The target is an acyl carrier protein from Paenibacillus, one of a family of small proteins that carry growing acyl chains during biosynthesis. Its sequence is: MDNELKQKVIEIVMTVTKLEKTPAEQEILPIDSFASVAIIVKLEDDFSIMFDDKDLVLDNFLSIGSIVNMVTEKKSLVS

The binder is an antibody Fv, numbered sequentially along each chain, which starts as: VH: QVQLQQSGPRLVRPSQTLSLTCAISGDSVSSAGIFWNWIRQSPSRGLEWLGYTFYFGSWYNDYAVSVKSRITVNPDTSRNQFTLQLNSVTPEDTALYYCARMLPLTDKVYWGQGTLVTVSS VL: QSALTQPASVSGSPGQSITISCTGTSSDIGNYPYVSWYQQHPDKAPKVLLYYVSNRASGVSSRFSGSKSGNTASLTISGLQAEDQADYHCSSINDKGHAVFGGGTKLTVL

A model of the two together, with the target as the first chain:
């Protein structure tokens, strides 16, 4: 279940970026500002969640691991 | 509903600064992840993206390479608007200027009414 | 020159299907899913038809469809109608996060 969520996050990141290889979970994503927002829009749509303004800072979306944590936290609040 | 209302001069002399304003209703210029763009259109070059500003934890800007040395796009949170300043204009800057609100990868795309700016001596 | 290449004009008769192409480099269009299509009637601002290559904007007829193969995106309009007569613009986001546009295509419905 957590692995399934992580794989979906990886799929979103790889689809909306130019990355050729899957980053390590803690690796800082080498993404521009448009890609950062594109990832968040796709996360909200695919997981049916909405991030608050407090969540929408760069530090929360630096890596696959950080994104998984953010999605996990928001899904538990919605449930 | 989101609406974008443009204002600014329609005639600018060469070497002067072109300044346009886009007033926003139905949204905030500081809404996270919303890209506030300036785009122009001319018969010779079609649609041409000039630059944007957006808020995402802090303010970000980017500009087209062709105008980067002359352009500034600024938010104005107190008036809920954003502006274009294009320095040192030439007749080649004559175009129909649009502001546009865009959220990446969505159909949430809204355009202002357009402002035809003529650069002429 | 426009970063993306479109035919300058296309024409079709009512009820026919037409396709408008949009070609660029891998860095401008081929590597990314950021293709959008805009319809523009005379004296009007552009209106989004498609985004994310093939997703129709809200309220857009299923007669409009989009695809991308390699460095070329395509807009297909089936069952042409008189009101489809307009200019059509493709766009993408390139490897610098910059919007790029095609030169536009004038569609005439005969």
């Amino acid at each position: 279940m957590d692995n399934e969520l992580k794989q979906k996050v990886i799929e979103i990141v790889m689809t909306v970026t130019k990355l050729e290889k899957t980053p390590a979970e803690q690796e800082i994503l080498p993404i521009d500002s448009f890609a950062s927002v594109a990832i968040i829009v796709k996360l909200e749509d695919d997981f049916s969640i909405m991030f608050d303004d407090k969540d929408l800072v760069l530090d929360n979306f630096l890596s696959i691991g950080s994104i998984v944590n953010m999605v996990t936290e928001k899904k538990s609040l919605v449930s | 509903q989101v609406q974008l209302q443009q204002s600014g001069p329609r005639l600018v002399r060469p070497s002067q600064t072109l300044s346009l304003t886009c007033a926003i209703s139905g949204d905030s210029v500081s809404s996270a992840g919303i890209f506030w763009n300036w785009i122009r259109q001319s018969p010779s070059r079609g649609l041409e993206w000039l630059g944007y500003t957006f808020y995402f934890g802090s303010w970000y800007n980017d500009y087209a390479v062709s105008v980067k040395s002359r352009i500034t796009v600024n938010p104005d949170t107190s008036r809920n608007q954003f502006t274009l300043q294009l320095n040192s204009v030439t007749p080649e800057d004559t175009a129909l200027y649009y502001c546009a609100r865009m959220l990446p990868l969505t159909d949430k795309v809204y355009w202002g009414q357009g402002t035809l700016v003529t650069v002429s001596s | 020159q426009s970063a993306l290449t479109q035919p300058a004009s296309v024409s079709g008769s009512p009820g026919q299907s037409i396709t408008i192409s949009c070609t660029g480099t891998s860095s401008d269009i081929g590597n990314y899913p950021y293709v959008s299509w805009y319809q523009q009637h005379p004296d009007k601002a552009p209106k989004v038809l498609l985004y994310y290559v093939s997703n129709r904007a809200s309220g857009v007829s299923s007669r409009f469809s989009g695809s991308k193969s390699g460095n070329t995106a395509s807009l297909t309009i089936s069952g042409l109608q008189a009101e489809d007569q307009a200019d059509y613009h493709c766009s993408s986001i390139n490897d610098k996060g910059h919007a790029v546009f095609g030169g536009g295509t004038k569609l005439t419905v005969l």

The site is mostly helical. Target Phe34, Val37, Ala38 and Val41 form a hydrophobic patch, with Val16, Lys18, Asp32 and the Leu56–Leu58 stretch nearby. All structures and outcomes here are computed predictions, not measurements.

How well does the antibody bind after heavy-chain Phe54→Leu + Phe56→Leu, where the first ring rests on target Ser33 and the second on Ile40, Leu56, Val57 and Leu58? Far better, by prediction, and this becomes the working design. Heavy-chain Leu54 meets target Val37, while heavy-chain Leu56 lies against target Leu56 and Leu58 and forms a backbone-to-backbone hydrogen bond with the latter. The smaller side chains may let the backbones approach.

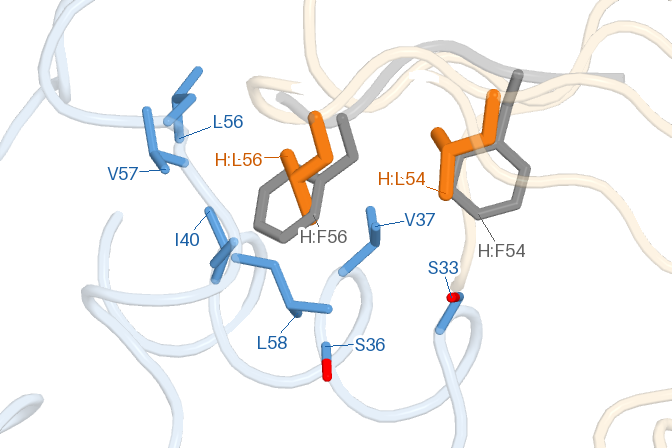
Heavy-chain Phe54→Leu + Phe56→Leu near target Ser33, Val37 and Leu58, with old side chains gray, new ones orange and target residues blue. Dashes in these pictures mark polar contacts in a single prediction; only those that persist from model to model count as bonds in the text.

Is binding more or less avid after heavy-chain Ala32→Gly + Gly33→Ala, where the alanine contacts target Leu56 and the glycine grazes Val37? Predicted binding looks unchanged, so the working design stays. Heavy-chain Ala33 settles on target Val37, but the new glycine only skims the surface, and contacts with target Ala38 and Val16 are lost elsewhere. Gains and losses may cancel.

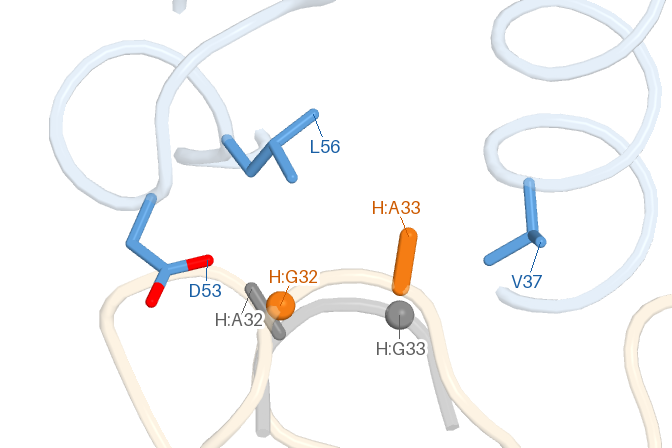
Heavy-chain Ala32→Gly + Gly33→Ala near target Val37, Asp53 and Leu56.

Is complex formation favored by heavy-chain Tyr60→Ile + light-chain Ile93→Val, at positions touching target Leu58 and Phe34 respectively? It is favored in the model, and both edits are kept. The new isoleucine contacts target Ser33, the valine retains Phe34, and heavy-chain Leu56 gains target Val37. The fit may be closer, though neither edit can be credited alone.

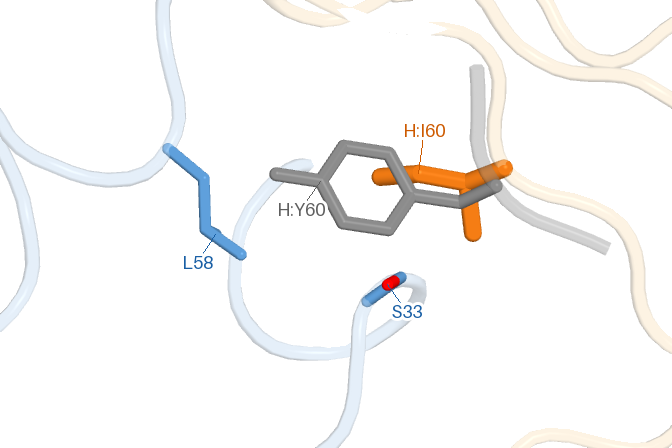
Heavy-chain Tyr60→Ile near target Ser33 and Leu58.

Does the antibody bind better with light-chain Tyr32→Phe + Asp95→Ile, where the tyrosine brushes target Val16, Thr17 and Lys18 and the aspartate brushes Asp32? No, predicted binding is far worse. The complex cannot be modelled reliably, so contacts offer no explanation.

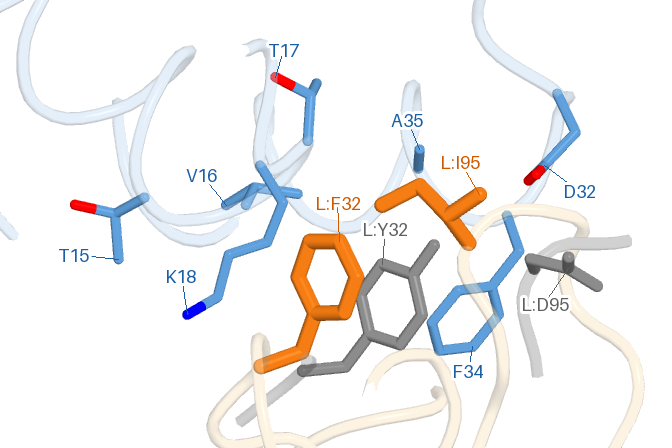
Light-chain Tyr32→Phe + Asp95→Ile, overlaid on the earlier pose near target Lys18 and Asp32.

Is heavy-chain Leu54→Asn + light-chain Lys96→His a stronger binder, given that the leucine sits on target Val37 and the lysine grazes Asp32? No, it is predicted to be weaker. The asparagine hydrogen-bonds to target Ser33 and the histidine stays peripheral, while a Val41 contact and the hydrogen bond to target Val16 disappear. The new polar bond may not repay the lost packing.

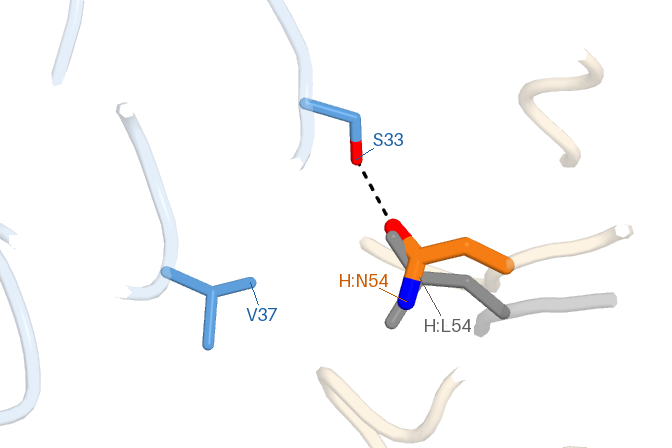
Heavy-chain Leu54→Asn near target Ser33 and Val37.

Would you pick heavy-chain Gly33→Ala + Gly57→Ala over the working design, where the first glycine skims target Val37 and the second Leu56 and Val57? The model makes it a far poorer binder. Heavy-chain Ala33 contacts target Val37, but heavy-chain Leu56 loses both Val37 and its backbone bond to target Leu58. Since the first edit was tolerated earlier, suspicion falls on the second: glycine may permit a loop shape that alanine resists.

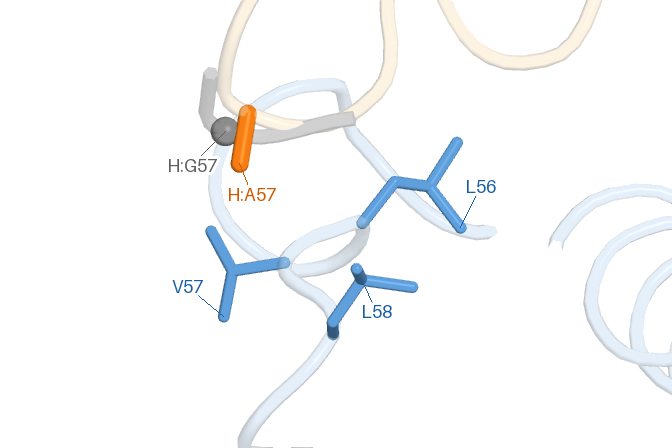
Heavy-chain Gly57→Ala near target Leu56, Val57 and Leu58.

How does binding fare after heavy-chain Ile34→Ala + Phe35→Leu, where the isoleucine has no stable target contact and the ring covers target Phe34 and Val37? It is predicted to be far worse. The leucine keeps only Val37, and the backbone bond to target Leu58 is lost despite gains elsewhere. Leucine may be too small to span the patch, or the isoleucine may have supported the loop.

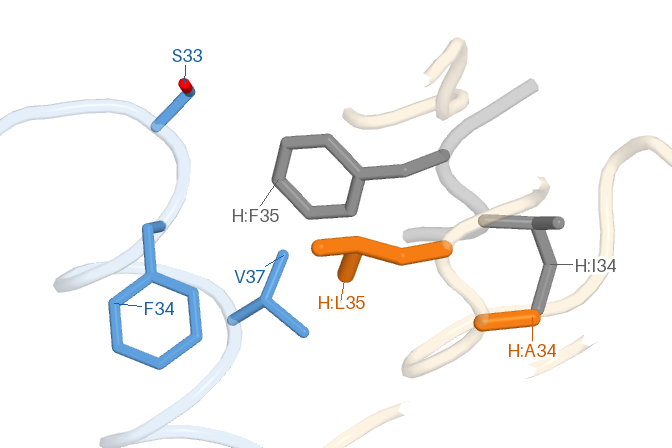
Heavy-chain Ile34→Ala + Phe35→Leu near target Ser33, Phe34 and Val37.

Does binding tighten or loosen with heavy-chain Phe35→Thr + Leu56→Tyr, replacing that same ring and the leucine lying along target Val37 and Leu56–Leu58? It is computed to loosen greatly, with no dependable pose. Lost aromatic packing or crowding by tyrosine could be responsible.

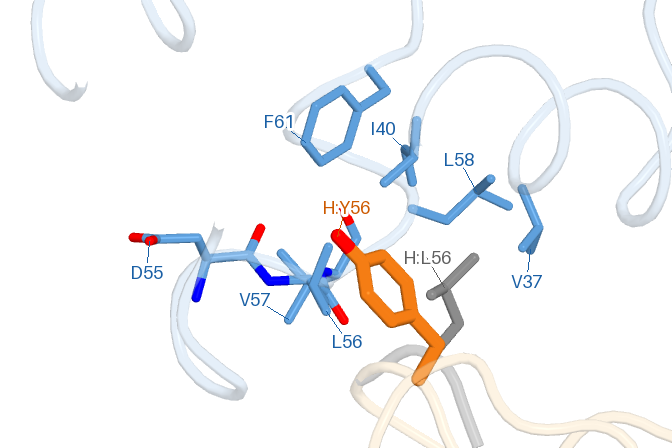
Heavy-chain Leu56→Tyr, overlaid on the earlier pose near target Val37, Leu56 and Leu58.

Is the complex favored or disfavored by heavy-chain Ala32→Gly + light-chain Asp95→Leu, where the alanine touches target Asp53 and Leu56 and the aspartate grazes Asp32? Strongly disfavored, the model says. The antibody sits differently, with the glycine disengaged and the leucine on target Ile40, Leu56 and Leu58. The glycine was tolerated before, so a greasy side chain at light-chain position 95 is the likelier cause.

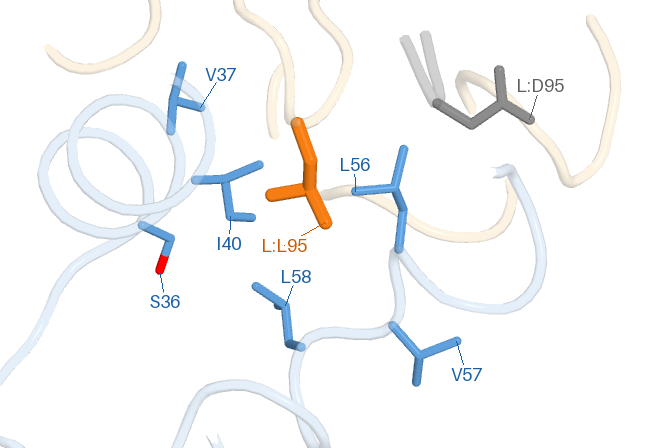
Light-chain Asp95→Leu near target Ile40, Leu56 and Leu58, with the old binder overlaid on the new pose.

Does heavy-chain Gly33→Val + Pro104→Leu improve binding, when the glycine brushes target Val37 and the proline nestles against Phe34, Val37 and Ala38? No, predicted binding is worse. The leucine keeps the proline's partners and the valine reaches target Val37, Ile40 and Leu56, but contacts with target Asp53 and Val41 and the Val16 hydrogen bond vanish. Added bulk may push neighboring loops away.

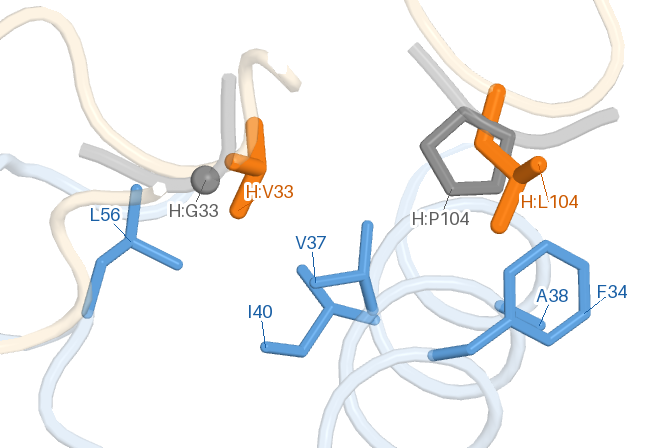
Heavy-chain Gly33→Val + Pro104→Leu near target Phe34, Val37, Ala38 and Ile40.

Is heavy-chain Met102→Thr + light-chain Asn31→Asp a stronger binder, when the methionine makes no lasting contact and the asparagine just reaches target Lys18? Yes, it is predicted to be stronger, and it becomes the working design. The aspartate lies against target Lys18, and light-chain Tyr34 gains target Ala38. Charge attraction plausibly helps, though the threonine, still out of contact, could contribute indirectly.

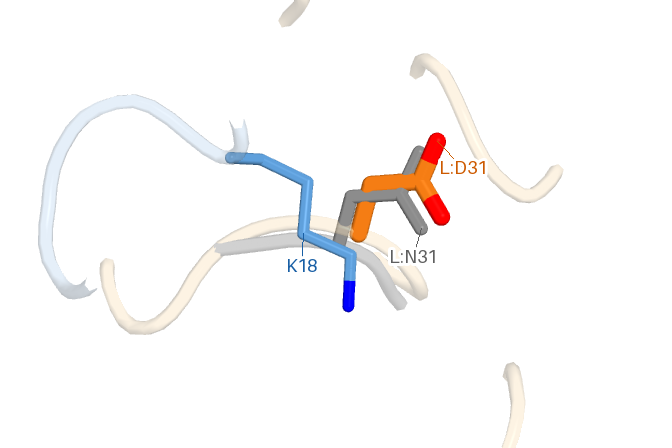
Light-chain Asn31→Asp near target Lys18.

Would you rank heavy-chain Phe35→Pro + light-chain Tyr52→Gly above the working design, whose phenylalanine covers target Phe34 and Val37 and whose tyrosine leans on Lys42? It is predicted to be far poorer. The proline only grazes target Val37, the glycine makes no stable contact, and hydrogen bonds to target Leu58 and Asp32 are lost. New contacts elsewhere apparently cannot replace the two rings.

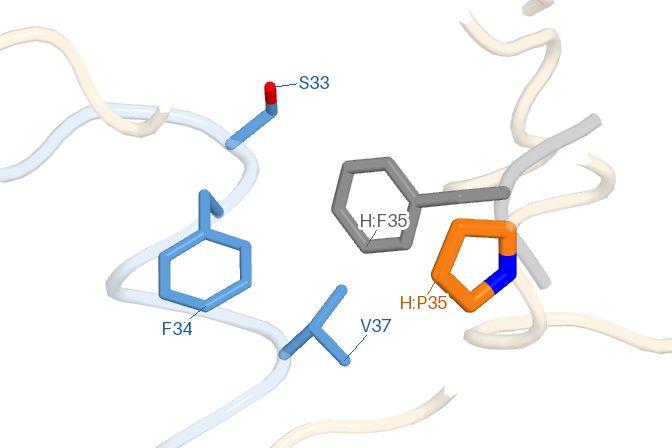
Heavy-chain Phe35→Pro near target Ser33, Phe34 and Val37.

How well does heavy-chain Leu54→Tyr + light-chain Tyr34→Met bind, given that the leucine touches target Val37 and the old tyrosine contacts target Phe34 and Ala38 while hydrogen-bonding to the Val16 backbone? Far less well, by prediction, and no trustworthy pose emerges. Crowding at the first position or a gap at the second is possible.

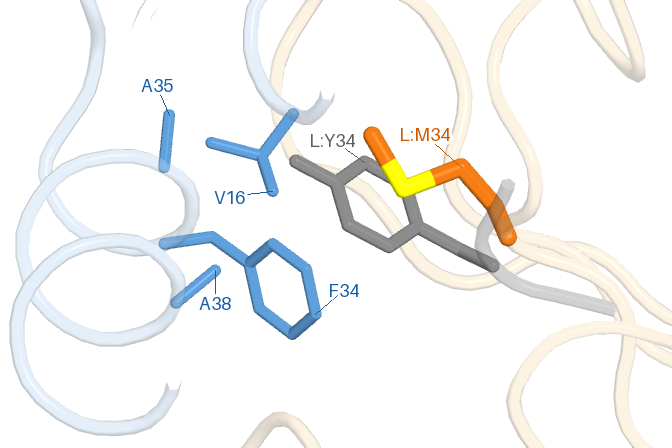
Light-chain Tyr34→Met, overlaid on the earlier pose near target Val16, Phe34 and Ala38.

Is binding more or less avid with heavy-chain Leu103→Ile + Pro104→Phe, where the leucine meets target Val41 and the proline meets Phe34, Val37 and Ala38? Far less avid, in the model. The pose is uncertain, but the large ring may not fit the proline's space.

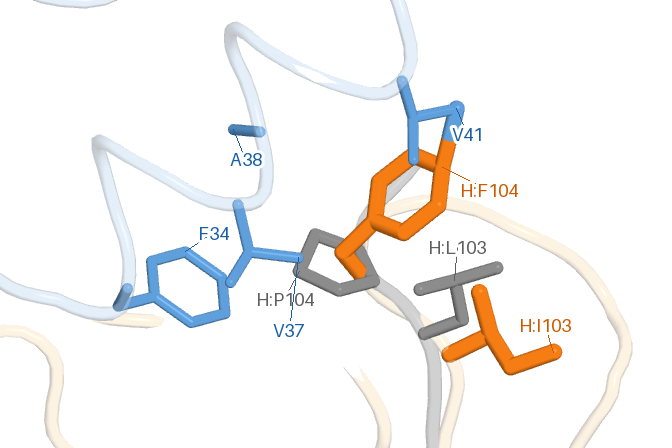
Heavy-chain Leu103→Ile + Pro104→Phe near target Phe34, Val37, Ala38 and Val41.

Does heavy-chain Leu103→Asn + Pro104→Phe, at those same contacts, favor the complex? It is predicted to disfavor it strongly. The asparagine disengages, and the ring lies on target Phe34, Ala38 and Val41 without holding Val37. This again suggests that proline fits best, although it is never edited alone.

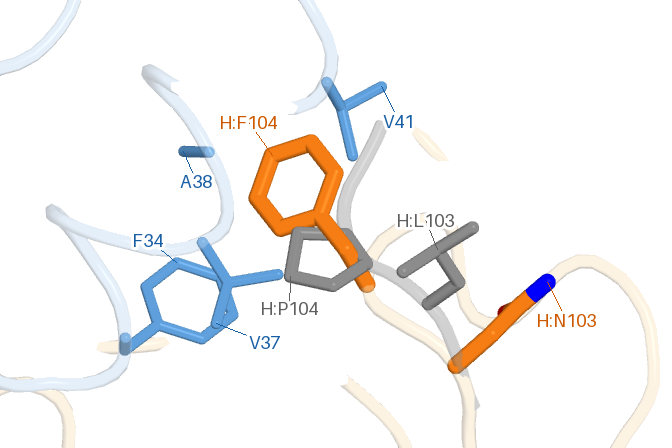
Heavy-chain Leu103→Asn + Pro104→Phe near target Phe34, Val37, Ala38 and Val41.

Does the antibody bind better with light-chain Tyr34→Phe + Lys96→Asp, where the tyrosine bonds to the target Val16 backbone and the lysine skims Asp32? No, predicted binding is about the same, and the working design stays. The phenylalanine loses the hydrogen bond but contacts target Val16, Phe34 and Ala38, while the new aspartate remains peripheral. A new salt bridge from light-chain Asp95 to target Lys18 may compensate.

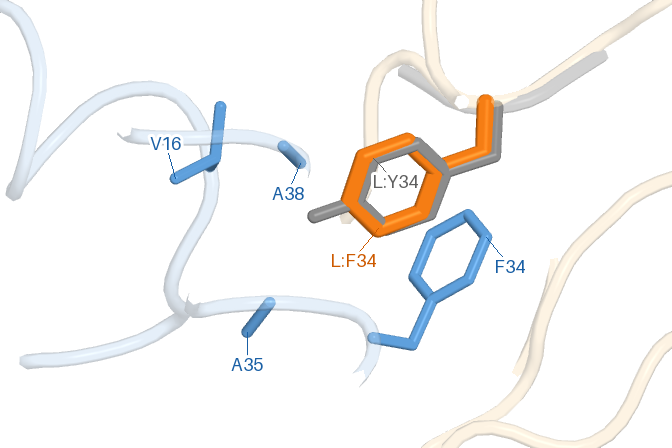
Light-chain Tyr34→Phe near target Val16, Phe34 and Ala38.

Is heavy-chain Leu105→Arg + light-chain Pro33→Leu stronger, when the old leucine rests on target Ala38 and the proline brushes Thr15 and Val16? No, it is computed to be far weaker. The arginine merely grazes target Val16 and Ala38, the new leucine finds no partner, and light-chain Tyr52 loses target Lys42. A charge probably suits this nonpolar spot poorly, and removing the proline may also reshape its loop.

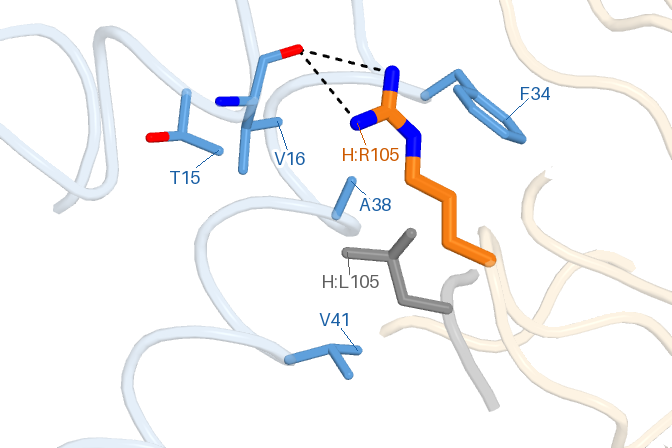
Heavy-chain Leu105→Arg near target Val16, Ala38 and Val41.

Would you choose heavy-chain Gly57→Asn + light-chain Tyr34→Phe, replacing the glycine beside target Leu56 and Val57 and the tyrosine bonded to Val16? It is predicted to be a poorer binder. The asparagine touches target Val57 and the phenylalanine sits as it did earlier, but the backbone bond to target Leu58 breaks. Both variants replacing this glycine lose that bond, suggesting the loop depends on it, though the missing hydroxyl may also count.

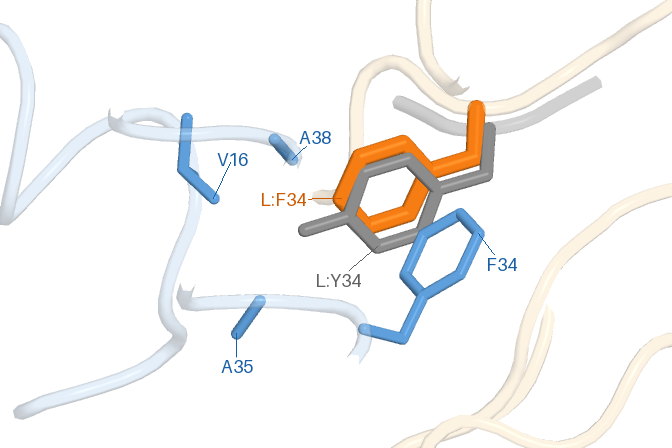
Light-chain Tyr34→Phe near target Val16, Phe34, Ala35 and Ala38.

The best design, predicted to bind far better than the start, carries heavy-chain Phe54→Leu + Phe56→Leu + Tyr60→Ile + Met102→Thr and light-chain Asn31→Asp + Ile93→Val. Its interface is modelled with confidence, and its sequence is: VH: QVQLQQSGPRLVRPSQTLSLTCAISGDSVSSAGIFWNWIRQSPSRGLEWLGYTLYLGSWINDYAVSVKSRITVNPDTSRNQFTLQLNSVTPEDTALYYCARTLPLTDKVYWGQGTLVTVSS VL: QSALTQPASVSGSPGQSITISCTGTSSDIGDYPYVSWYQQHPDKAPKVLLYYVSNRASGVSSRFSGSKSGNTASLTISGLQAEDQADYHCSSVNDKGHAVFGGGTKLTVL

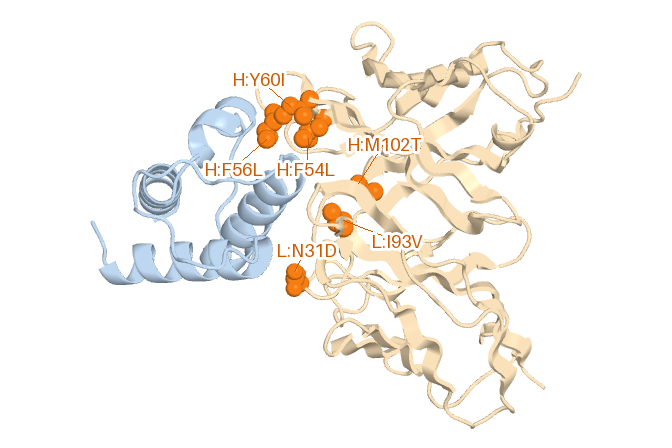
The final complex, with the target pale blue, the binder pale orange and side chains that differ from the start as orange spheres.

The predictions favor a close, hydrophobic cover over target Phe34, Val37, Ala38 and Val41: an aromatic ring at heavy-chain 35, a compact proline at 104, and leucines at 54, 103 and 105. They favor heavy-chain Leu56 followed by Gly57, which appears to preserve the backbone bond to target Leu58, and aliphatic side chains at heavy-chain 60 and light-chain 93. They also favor an aromatic ring at light-chain 34, against target Phe34, and an acidic residue at light-chain 31, beside target Lys18. Because the edits come in pairs, each preference is an inference. With that caution, the predictions argue against large rings at heavy-chain 54, 56 or 104, polar or charged groups on the hydrophobic patch, and greasy replacements for light-chain Asp95.